Biochemist: The target is a cupin domain-containing protein, and the site on it poses a mixed chemical problem. Greasy side chains, phenylalanine, leucine and tryptophan, sit beside glutamates, a histidine and an arginine. A binder must bury the first group without leaving the second unsatisfied. The two chains are these.
Target sequence: MIPPRLPSRGHLVTTQESSATVPRGSQRAGAVVARNFVGWPEEVLRDFHENAYNFNVGQRIVSETDHVRVWEIRLDPGQRLHAHRHVLDYFWTAVTAGRSRQHEDDGTTREVDYAVGDSRHFHFLPGEYLLHDLENIGLSPLIFVTVEHKTHPGRMNHHNR
Starting binder, a minibinder of 84 residues: MAKRKKSREEREEANKLFSKLYKKARKRLEELLENGDEDFDDLMEFLEILYQLFKEAGAPPVVQALIKKLKKKFKKEEKKKKKR

The predicted pose of the binder on its target:
Amino acid sequence: MIPPRLPSRGHLVTTQESSATVPRGSQRAGAVVARNFVGWPEEVLRDFHENAYNFNVGQRIVSETDHVRVWEIRLDPGQRLHAHRHVLDYFWTAVTAGRSRQHEDDGTTREVDYAVGDSRHFHFLPGEYLLHDLENIGLSPLIFVTVEHKTHPGRMNHHNR
Amino acid sequence: MAKRKKSREEREEANKLFSKLYKKARKRLEELLENGDEDFDDLMEFLEILYQLFKEAGAPPVVQALIKKLKKKFKKEEKKKKKR
């Protein structure tokens, strides 16, 4: 039996590369540039440890209803969003073009290019999560709108603390 | 579903324990380096044992990496102080 290689984190919602109705630009995935915590400063390791259950997935809530929470992320060049844990289905849309570096809790480092309007959706089964950070490694501000889908607060133990 | 809730809570408690042990070990190693204590080698050996136990117990990979980097950092600092 071959277990899935995905950790306890959400699956990237993708379409087949041919004939897909979803714009291919919205599915642009970053490249893995390092594994096994290579190049991680101690500060980043501590950040991941201390923020393992940080559910603030953006910097500022700009809109919220019973069903959706909308975040803004705005990073000046060199600025980094602390490690945060996604457990809700969500998507982001890039408001700006730019480039980021992301660390993931399994020791992976990715770099991602963005075009304006790029979007990506994430879906989580019970117990799945994505714990990562986000750094602007480009030369101009990097801005996202991130939308979380609230399933209900009482069913997801991660939110009922 | 008590079993599932208990397992998640157990993981969170284990992570808190790993954090506490890491912080105590770091602080103790810093004190021993400042004082030139002979017990520093014993504490470094303990930290190696702790790393292996965390690894075997399935501590989050980030916690394992943090302890490994702590070992490397303080072993390097020990060499600098003892060679004077």
How does the starting design meet that problem?

Structural biologist: With two helices. On helix 3, Val62 packs against the target's Phe37, Leu45, Phe48 and Asp105, Pro61 and Ala65 touch Phe37, and Leu66 covers Leu45 and Arg46. Lys69 hydrogen-bonds to the backbone of the target's Trp40, and Lys73 forms a salt bridge with its Glu42. On helix 1, Ser19 hydrogen-bonds to the target's His49, while Tyr22 and Arg26 both reach Glu42. One caution: nobody has measured binding here, and structures and outcomes alike come from a structure prediction model.

Biochemist: Take Asp37Asn + Val62Glu first. Asp37 is in a binder loop with no steady contact; Val62 is in the greasy patch. Does binding to the target drop?

Structural biologist: Yes, it is predicted to drop, so the starting design stays the reference. The model gives no reliable placement for either new side chain, so the new contacts can't be read. A likely reason is that Glu62 would put a negative charge among the target's Phe37, Leu45 and Phe48, close to the acidic Asp105.

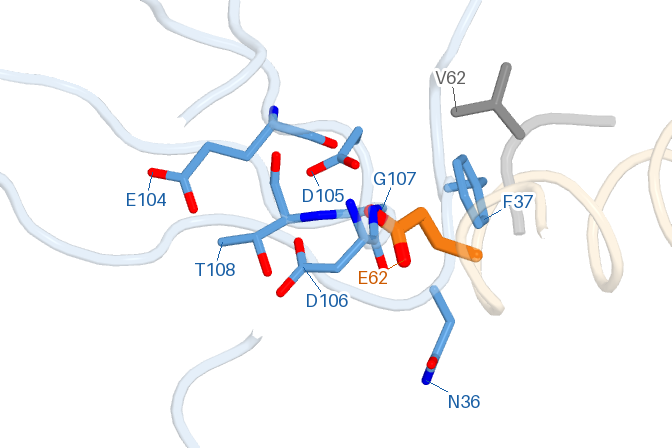
Val62Glu laid onto the earlier design's pose, with the old side chain gray, the new one orange, and target residues including Phe37, Glu104 and Asp105 blue. In every panel, a dashed line is a polar contact in that particular model; a bond that most other predictions lack is treated as absent in the text.

Biochemist: Next, Ser19Asp + Lys24Glu, both on helix 1. If they were adopted, would they be worth keeping for binding purposes?

Structural biologist: Yes, predicted binding improves with them, and both are carried forward. Asp19 keeps the hydrogen bond to the target's His49 and now packs on it too. Position 24 has no steady target contact before or after. An acid may simply suit a histidine, which can carry positive charge.

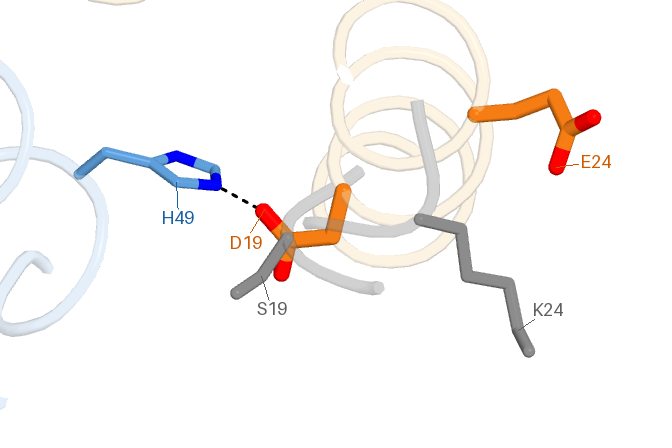
Ser19Asp and Lys24Glu, with the target's His49.

Biochemist: Now Lys6Leu + Val63Leu + Phe74Leu: a loop residue, then two on helix 3. Which direction does the affinity for the target move?

Structural biologist: Upward, and by a large predicted margin; all three are kept. Leu63 packs firmly on the target's His49, where Val63 made only marginal contact. Positions 6 and 74 show no steady contact either way. The pose also shifts, costing Arg11's hydrogen bond to the target's Tyr53, Phe18's packing on His49 and Tyr22's hydrogen bond to Glu42. The larger Leu63 may help, but the three changes can't be separated.

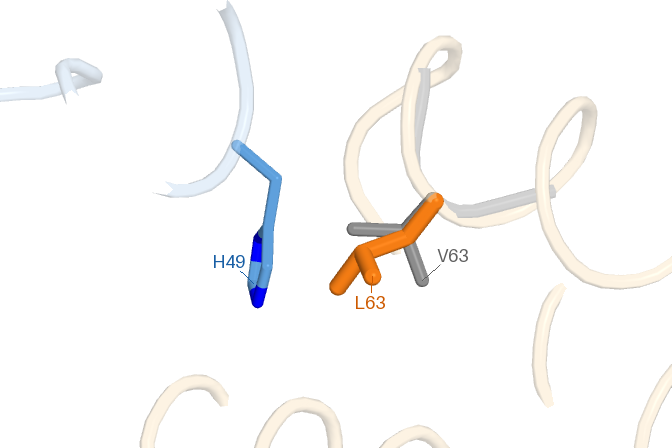
Val63Leu, with the target's His49.

Biochemist: Judge the Leu63Met + Lys69Met variant, both on helix 3. Does binding drop?

Structural biologist: Yes, the model expects a large drop, and neither substitution is kept. Met63 still packs on the target's His49. Met69 lies against Glu42 and Leu45 but loses Lys69's hydrogen bond to the backbone of Trp40. Probably an uncharged, nonpolar side chain is a poor neighbor for Glu42.

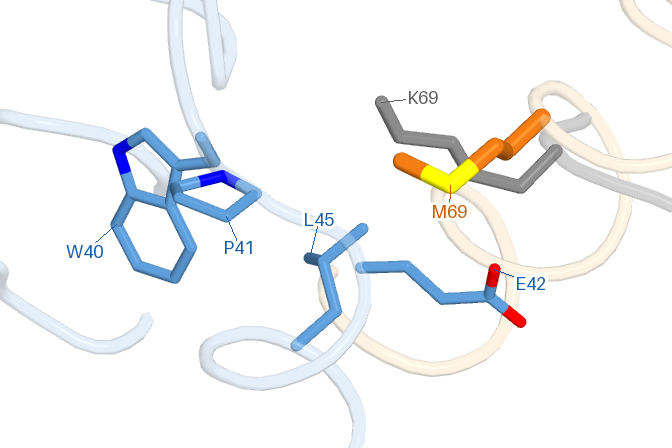
Lys69Met, with the target's Trp40, Pro41, Glu42 and Leu45.

Biochemist: Suppose Asp19Glu + Leu66Val were adopted. Asp19 holds the target's His49; Leu66 packs on Leu45, Arg46 and His49. Worth keeping?

Structural biologist: No, predicted binding declines sharply, and the best design so far stands. Neither new side chain is placed with confidence. Val66 is smaller than leucine and may cover less of that surface, but Glu19 is changed at the same time, so the blame can't be assigned.

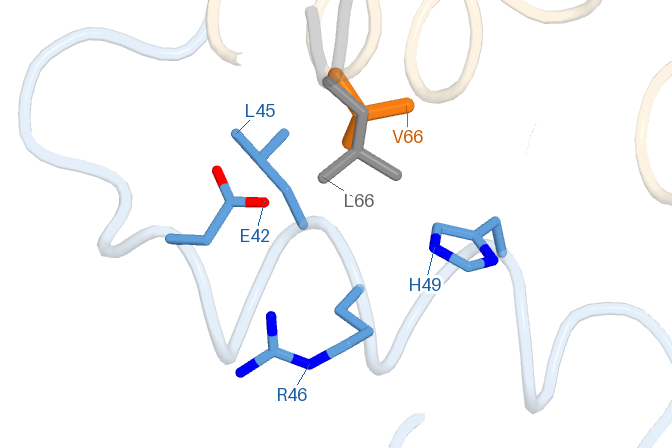
Leu66Val, with the target's Glu42, Leu45, Arg46 and His49.

Biochemist: With Ile49Glu + Lys69His, which way does affinity move? The binder's position 49, on helix 2, has no steady target contact.

Structural biologist: Upward, by the model's estimate, and both substitutions are carried forward. His69 gives up the bond to the target's Trp40 backbone and the packing on Leu45, but hydrogen-bonds to Glu42 and packs on it. A polar ring plausibly suits that acid. Glu49 still touches nothing steadily, so its share is unknown.

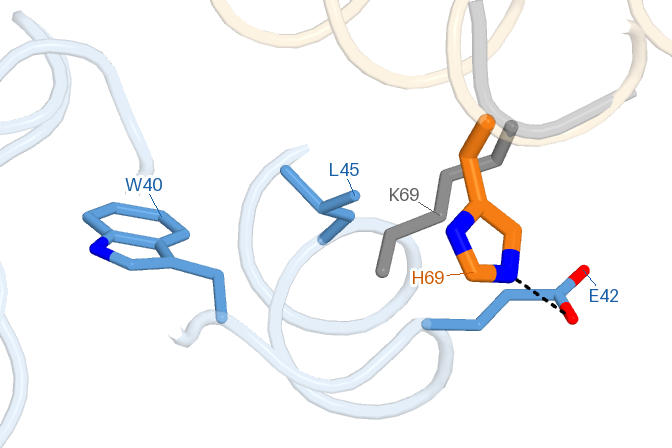
Lys69His, with the target's Trp40, Glu42 and Leu45.

Biochemist: Judge Val62Trp + Lys73Tyr, on helix 3. Does binding to the target drop?

Structural biologist: Yes, and the predicted loss is large; the pair is dropped. Trp62 reaches the target's Ala52 and Leu131 but leaves Leu45. Tyr73 loses the salt bridge with Glu42, though Arg26 picks one up, and Leu66 no longer packs on His49. Trp62 may be too bulky for a spot that valine fills, though Tyr73 could equally be at fault.

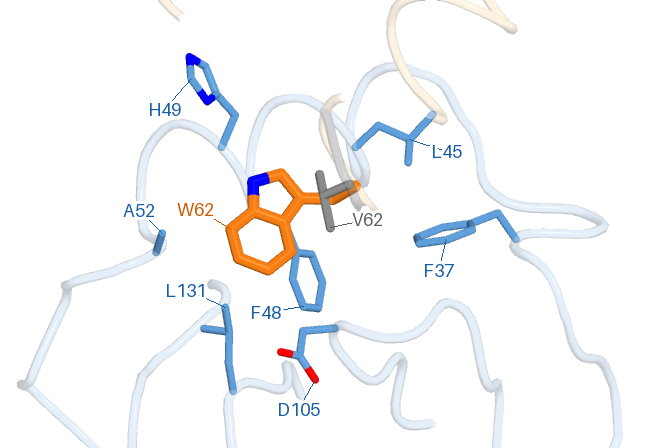
Val62Trp, with target residues including Phe37, Leu45, Phe48, Ala52 and Leu131.

Biochemist: If Tyr22Asn + His69Tyr + Leu70Ile were adopted, would binding gain? Tyr22, on helix 1, now packs on the target's His49, and Leu70, on helix 3, only grazes Glu42.

Structural biologist: No, a large decline is predicted, and none of the three is kept. The model can't place any of the new side chains confidently. Asn22 is small and lacks an aromatic ring to lay against His49, which may matter, but the changes come as a set.

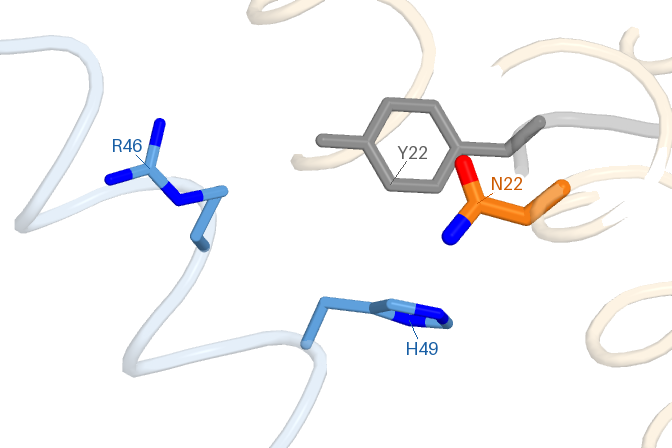
Tyr22Asn laid onto the earlier design's pose, with the target's Arg46 and His49.

Biochemist: Which direction for Tyr22Gln + Val62Arg? Val62 currently packs on the target's Phe37, Leu45, Phe48, His49 and Asp105.

Structural biologist: Steeply downward in the prediction, so the best design so far is unchanged. Again no dependable pose emerges for either residue. Arg62 would bring a positive charge into a mostly greasy patch, a probable cost even with Asp105 nearby. Losing the Tyr22 ring may add to it.

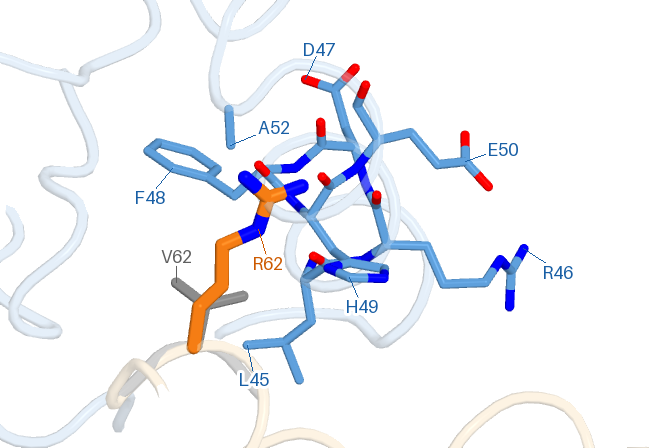
Val62Arg laid onto the earlier design's pose, with target residues including Leu45, Phe48, His49 and Glu50.

Biochemist: Asp42Glu + Val62Ile + His69Phe keeps position 62 greasy. Binder residue 42, on helix 2, has no steady contact. Does binding drop?

Structural biologist: Yes, substantially, according to the model, and all three are set aside. Ile62 holds most of Val62's contacts, exchanging the target's Leu45 for Trp40. Phe69 still packs on Glu42 but can't hydrogen-bond to it through its side chain, the likeliest weakness. The pose shifts as well: Asp19 stops packing on His49, and Lys73 loses its salt bridge with Glu42.

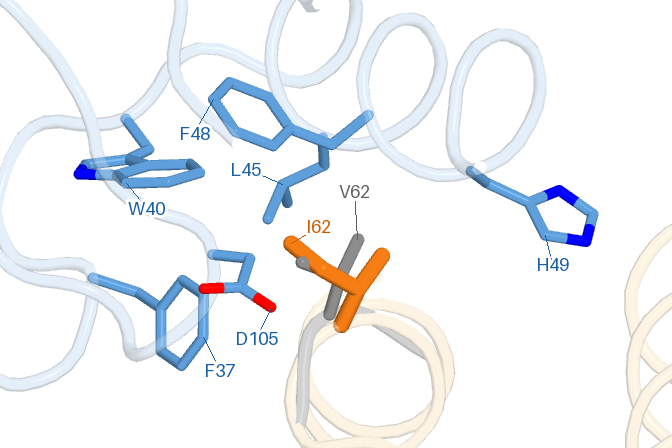
Val62Ile, with target residues including Phe37, Trp40, Leu45 and Phe48.

Biochemist: Consider Ala57Met + Leu66Phe. Residue 57 is on helix 2, without steady contact. Worth keeping?

Structural biologist: Yes, binding is predicted to improve, and both are carried forward. Phe66 packs on the target's Glu42, Leu45 and Arg46, letting go of His49; Met57 makes slight contact with Ile2. In the shifted pose Tyr22 hydrogen-bonds to Glu50 and packs on it, and Arg26 forms a salt bridge with it, while Val62 loses His49 and Asp105. The broad ring of Phe66 may cover this surface better than leucine.

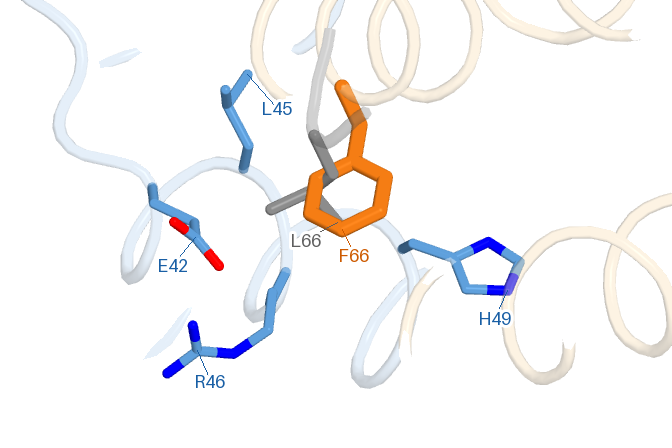
Leu66Phe, with the target's Glu42, Leu45, Arg46 and His49.

Biochemist: Leu63Thr + Phe66Tyr adds a hydroxyl at each position. Which way does affinity go?

Structural biologist: Far downward, as modelled, and Leu63 and Phe66 remain. Yet the contacts look richer: Thr63 hydrogen-bonds to the target's His49 and packs on it, and Tyr66 keeps Phe66's packing while gaining a hydrogen bond to Glu42. The one listed loss, Tyr22's packing on Glu50, hardly accounts for so large a fall. The contacts leave this result unexplained.

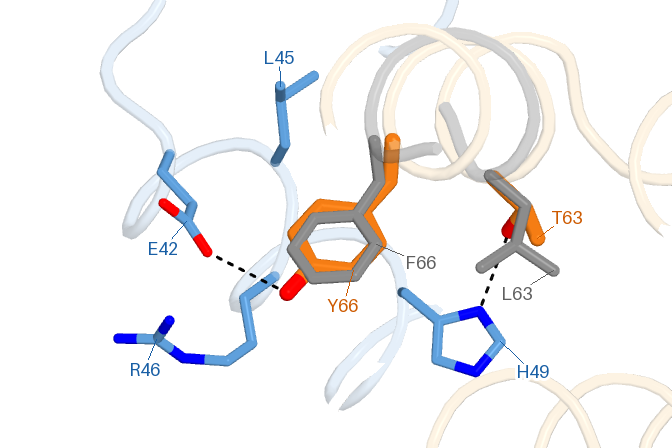
Phe66Tyr and Leu63Thr, with the target's Glu42, Leu45, Arg46 and His49.

Biochemist: Judge Asp19Ser + Glu49Thr + Val62Glu. That returns serine to 19 and puts an acid at 62. Does binding drop?

Structural biologist: Yes, a large drop is predicted, and nothing is carried forward. No new side chain has a trustworthy position. Charge at 62, against the target's Phe37, Leu45 and Phe48, is again a plausible culprit, but Asp19's hold on His49 is disturbed in the same design.

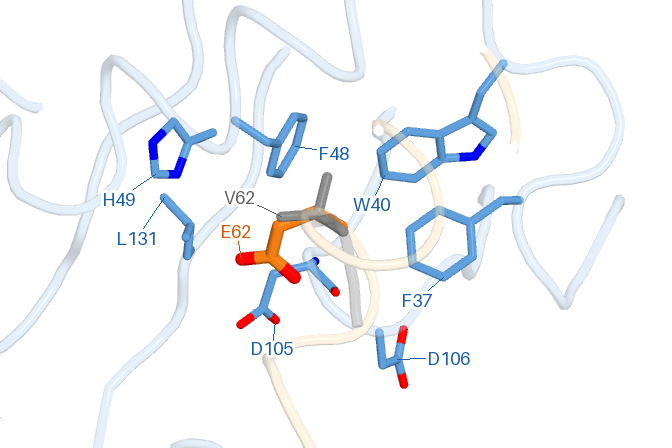
Val62Glu laid onto the earlier design's pose, with target residues including Phe37, Trp40, Phe48 and Asp105.

Biochemist: If Arg11Tyr + Arg26Gln were adopted, both on helix 1, would binding benefit? Arg11 has no steady contact; Arg26 pairs with the target's Glu50 and packs on Arg46, despite the like charge.

Structural biologist: No, the model predicts a severe decline, and both arginines stay. Tyr11 gains a hydrogen bond to the target's Tyr53, but Gln26 only skims Arg46 and loses the salt bridge. A neutral side chain can't replace that charge pairing. The whole pose differs too, so this is only part of the story.

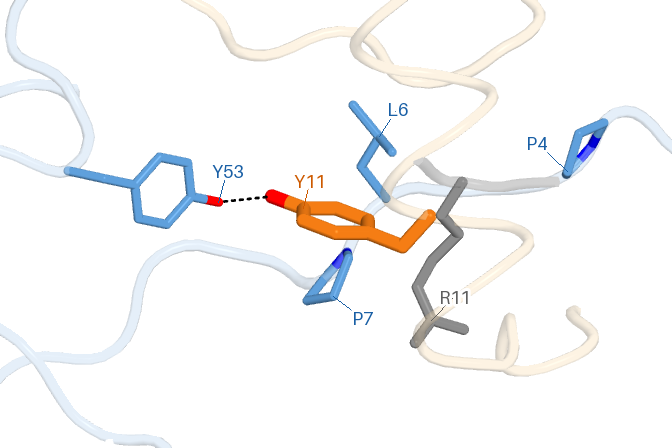
Arg11Tyr, with the target's Pro4, Leu6, Pro7 and Tyr53.

Biochemist: Which direction with Lys3Ile + Ala14Val + Leu63Gln? Lys3, in a loop, packs on the target's Ile2; Ala14, on helix 1, touches nothing steadily.

Structural biologist: Downward, by a wide predicted margin, so all three are left out. Gln63 still packs on the target's His49, but Ile3 loses Ile2. In the shifted pose Arg11 bonds to Tyr53, and Asn15 and Phe18 pack on His49, while Tyr22 loses its contacts with His49 and Glu50. Those gains evidently don't compensate. Polar Gln63 may suit the spot less well than leucine, though it isn't tested alone.

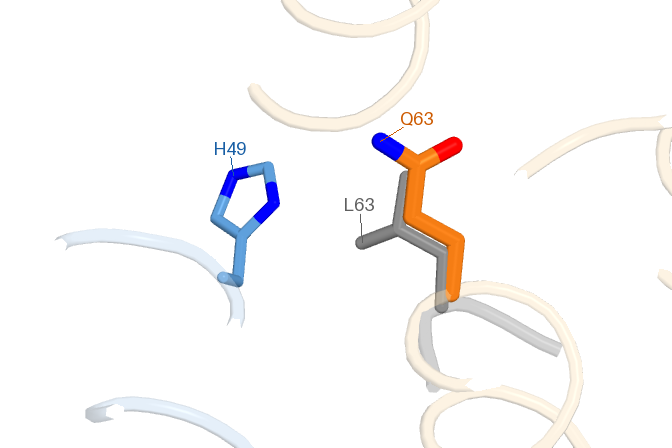
Leu63Gln, with the target's His49.

Biochemist: And Leu6Thr + Tyr22Leu? Leu6 now packs on the target's Ile2, and Tyr22 on His49 and Glu50. Does binding drop?

Structural biologist: Yes, it is expected to drop, though less drastically than in many of the others, and the best design so far keeps its place. Leu22 still packs on His49 but loses the hydrogen bond to Glu50, which its side chain can't make. Thr6 loses Ile2, and with the pose shifted, Arg26 gives up both Arg46 and its salt bridge with Glu50.

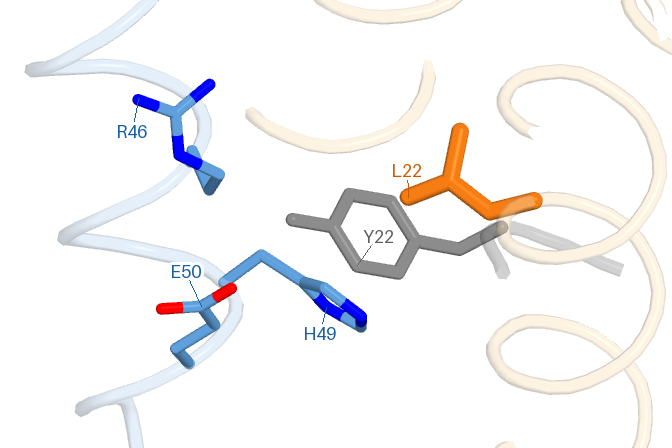
Tyr22Leu, with the target's Arg46, His49 and Glu50.

Biochemist: So which design is the overall best?

Structural biologist: The one carrying Ala57Met + Leu66Phe on top of the earlier kept substitutions. It is predicted to bind far better than the starting design, with a confidently modelled interface.
Final design: MAKRKLSREEREEANKLFDKLYKEARKRLEELLENGDEDFDDLMEFLEELYQLFKEMGAPPVLQAFIKHLKKKLKKEEKKKKKR

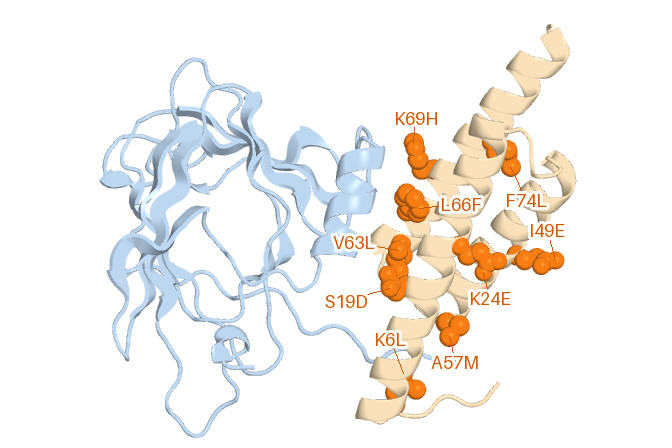
The whole final complex, target pale blue and binder pale orange, with the side chains that differ from the start as orange spheres.

Biochemist: What, then, does this target want from a binder?

Structural biologist: The predictions favor a greasy core with polar partners around it. At 62, valine against the target's Phe37, Leu45 and Phe48 is preferred; designs with glutamate, arginine, tryptophan or isoleucine there all fare worse, always with other changes aboard. Pro61 and Ala65 support it on Phe37, untested. Position 66 favors phenylalanine over Leu45 and Arg46, and 63 favors leucine on His49.

Biochemist: And the polar rim?

Structural biologist: Asp19 for His49, Tyr22 and Arg26 for Glu50, and His69 and Lys73 for Glu42. What to avoid is charge at 62, purely greasy side chains at 69, and swaps that cost Arg26 or Lys73 its charge. Since every design changes several residues at once, these are leanings, not proofs. And an added hydrogen bond is no guarantee: the Leu63Thr + Phe66Tyr design gains two and is still predicted to bind far worse.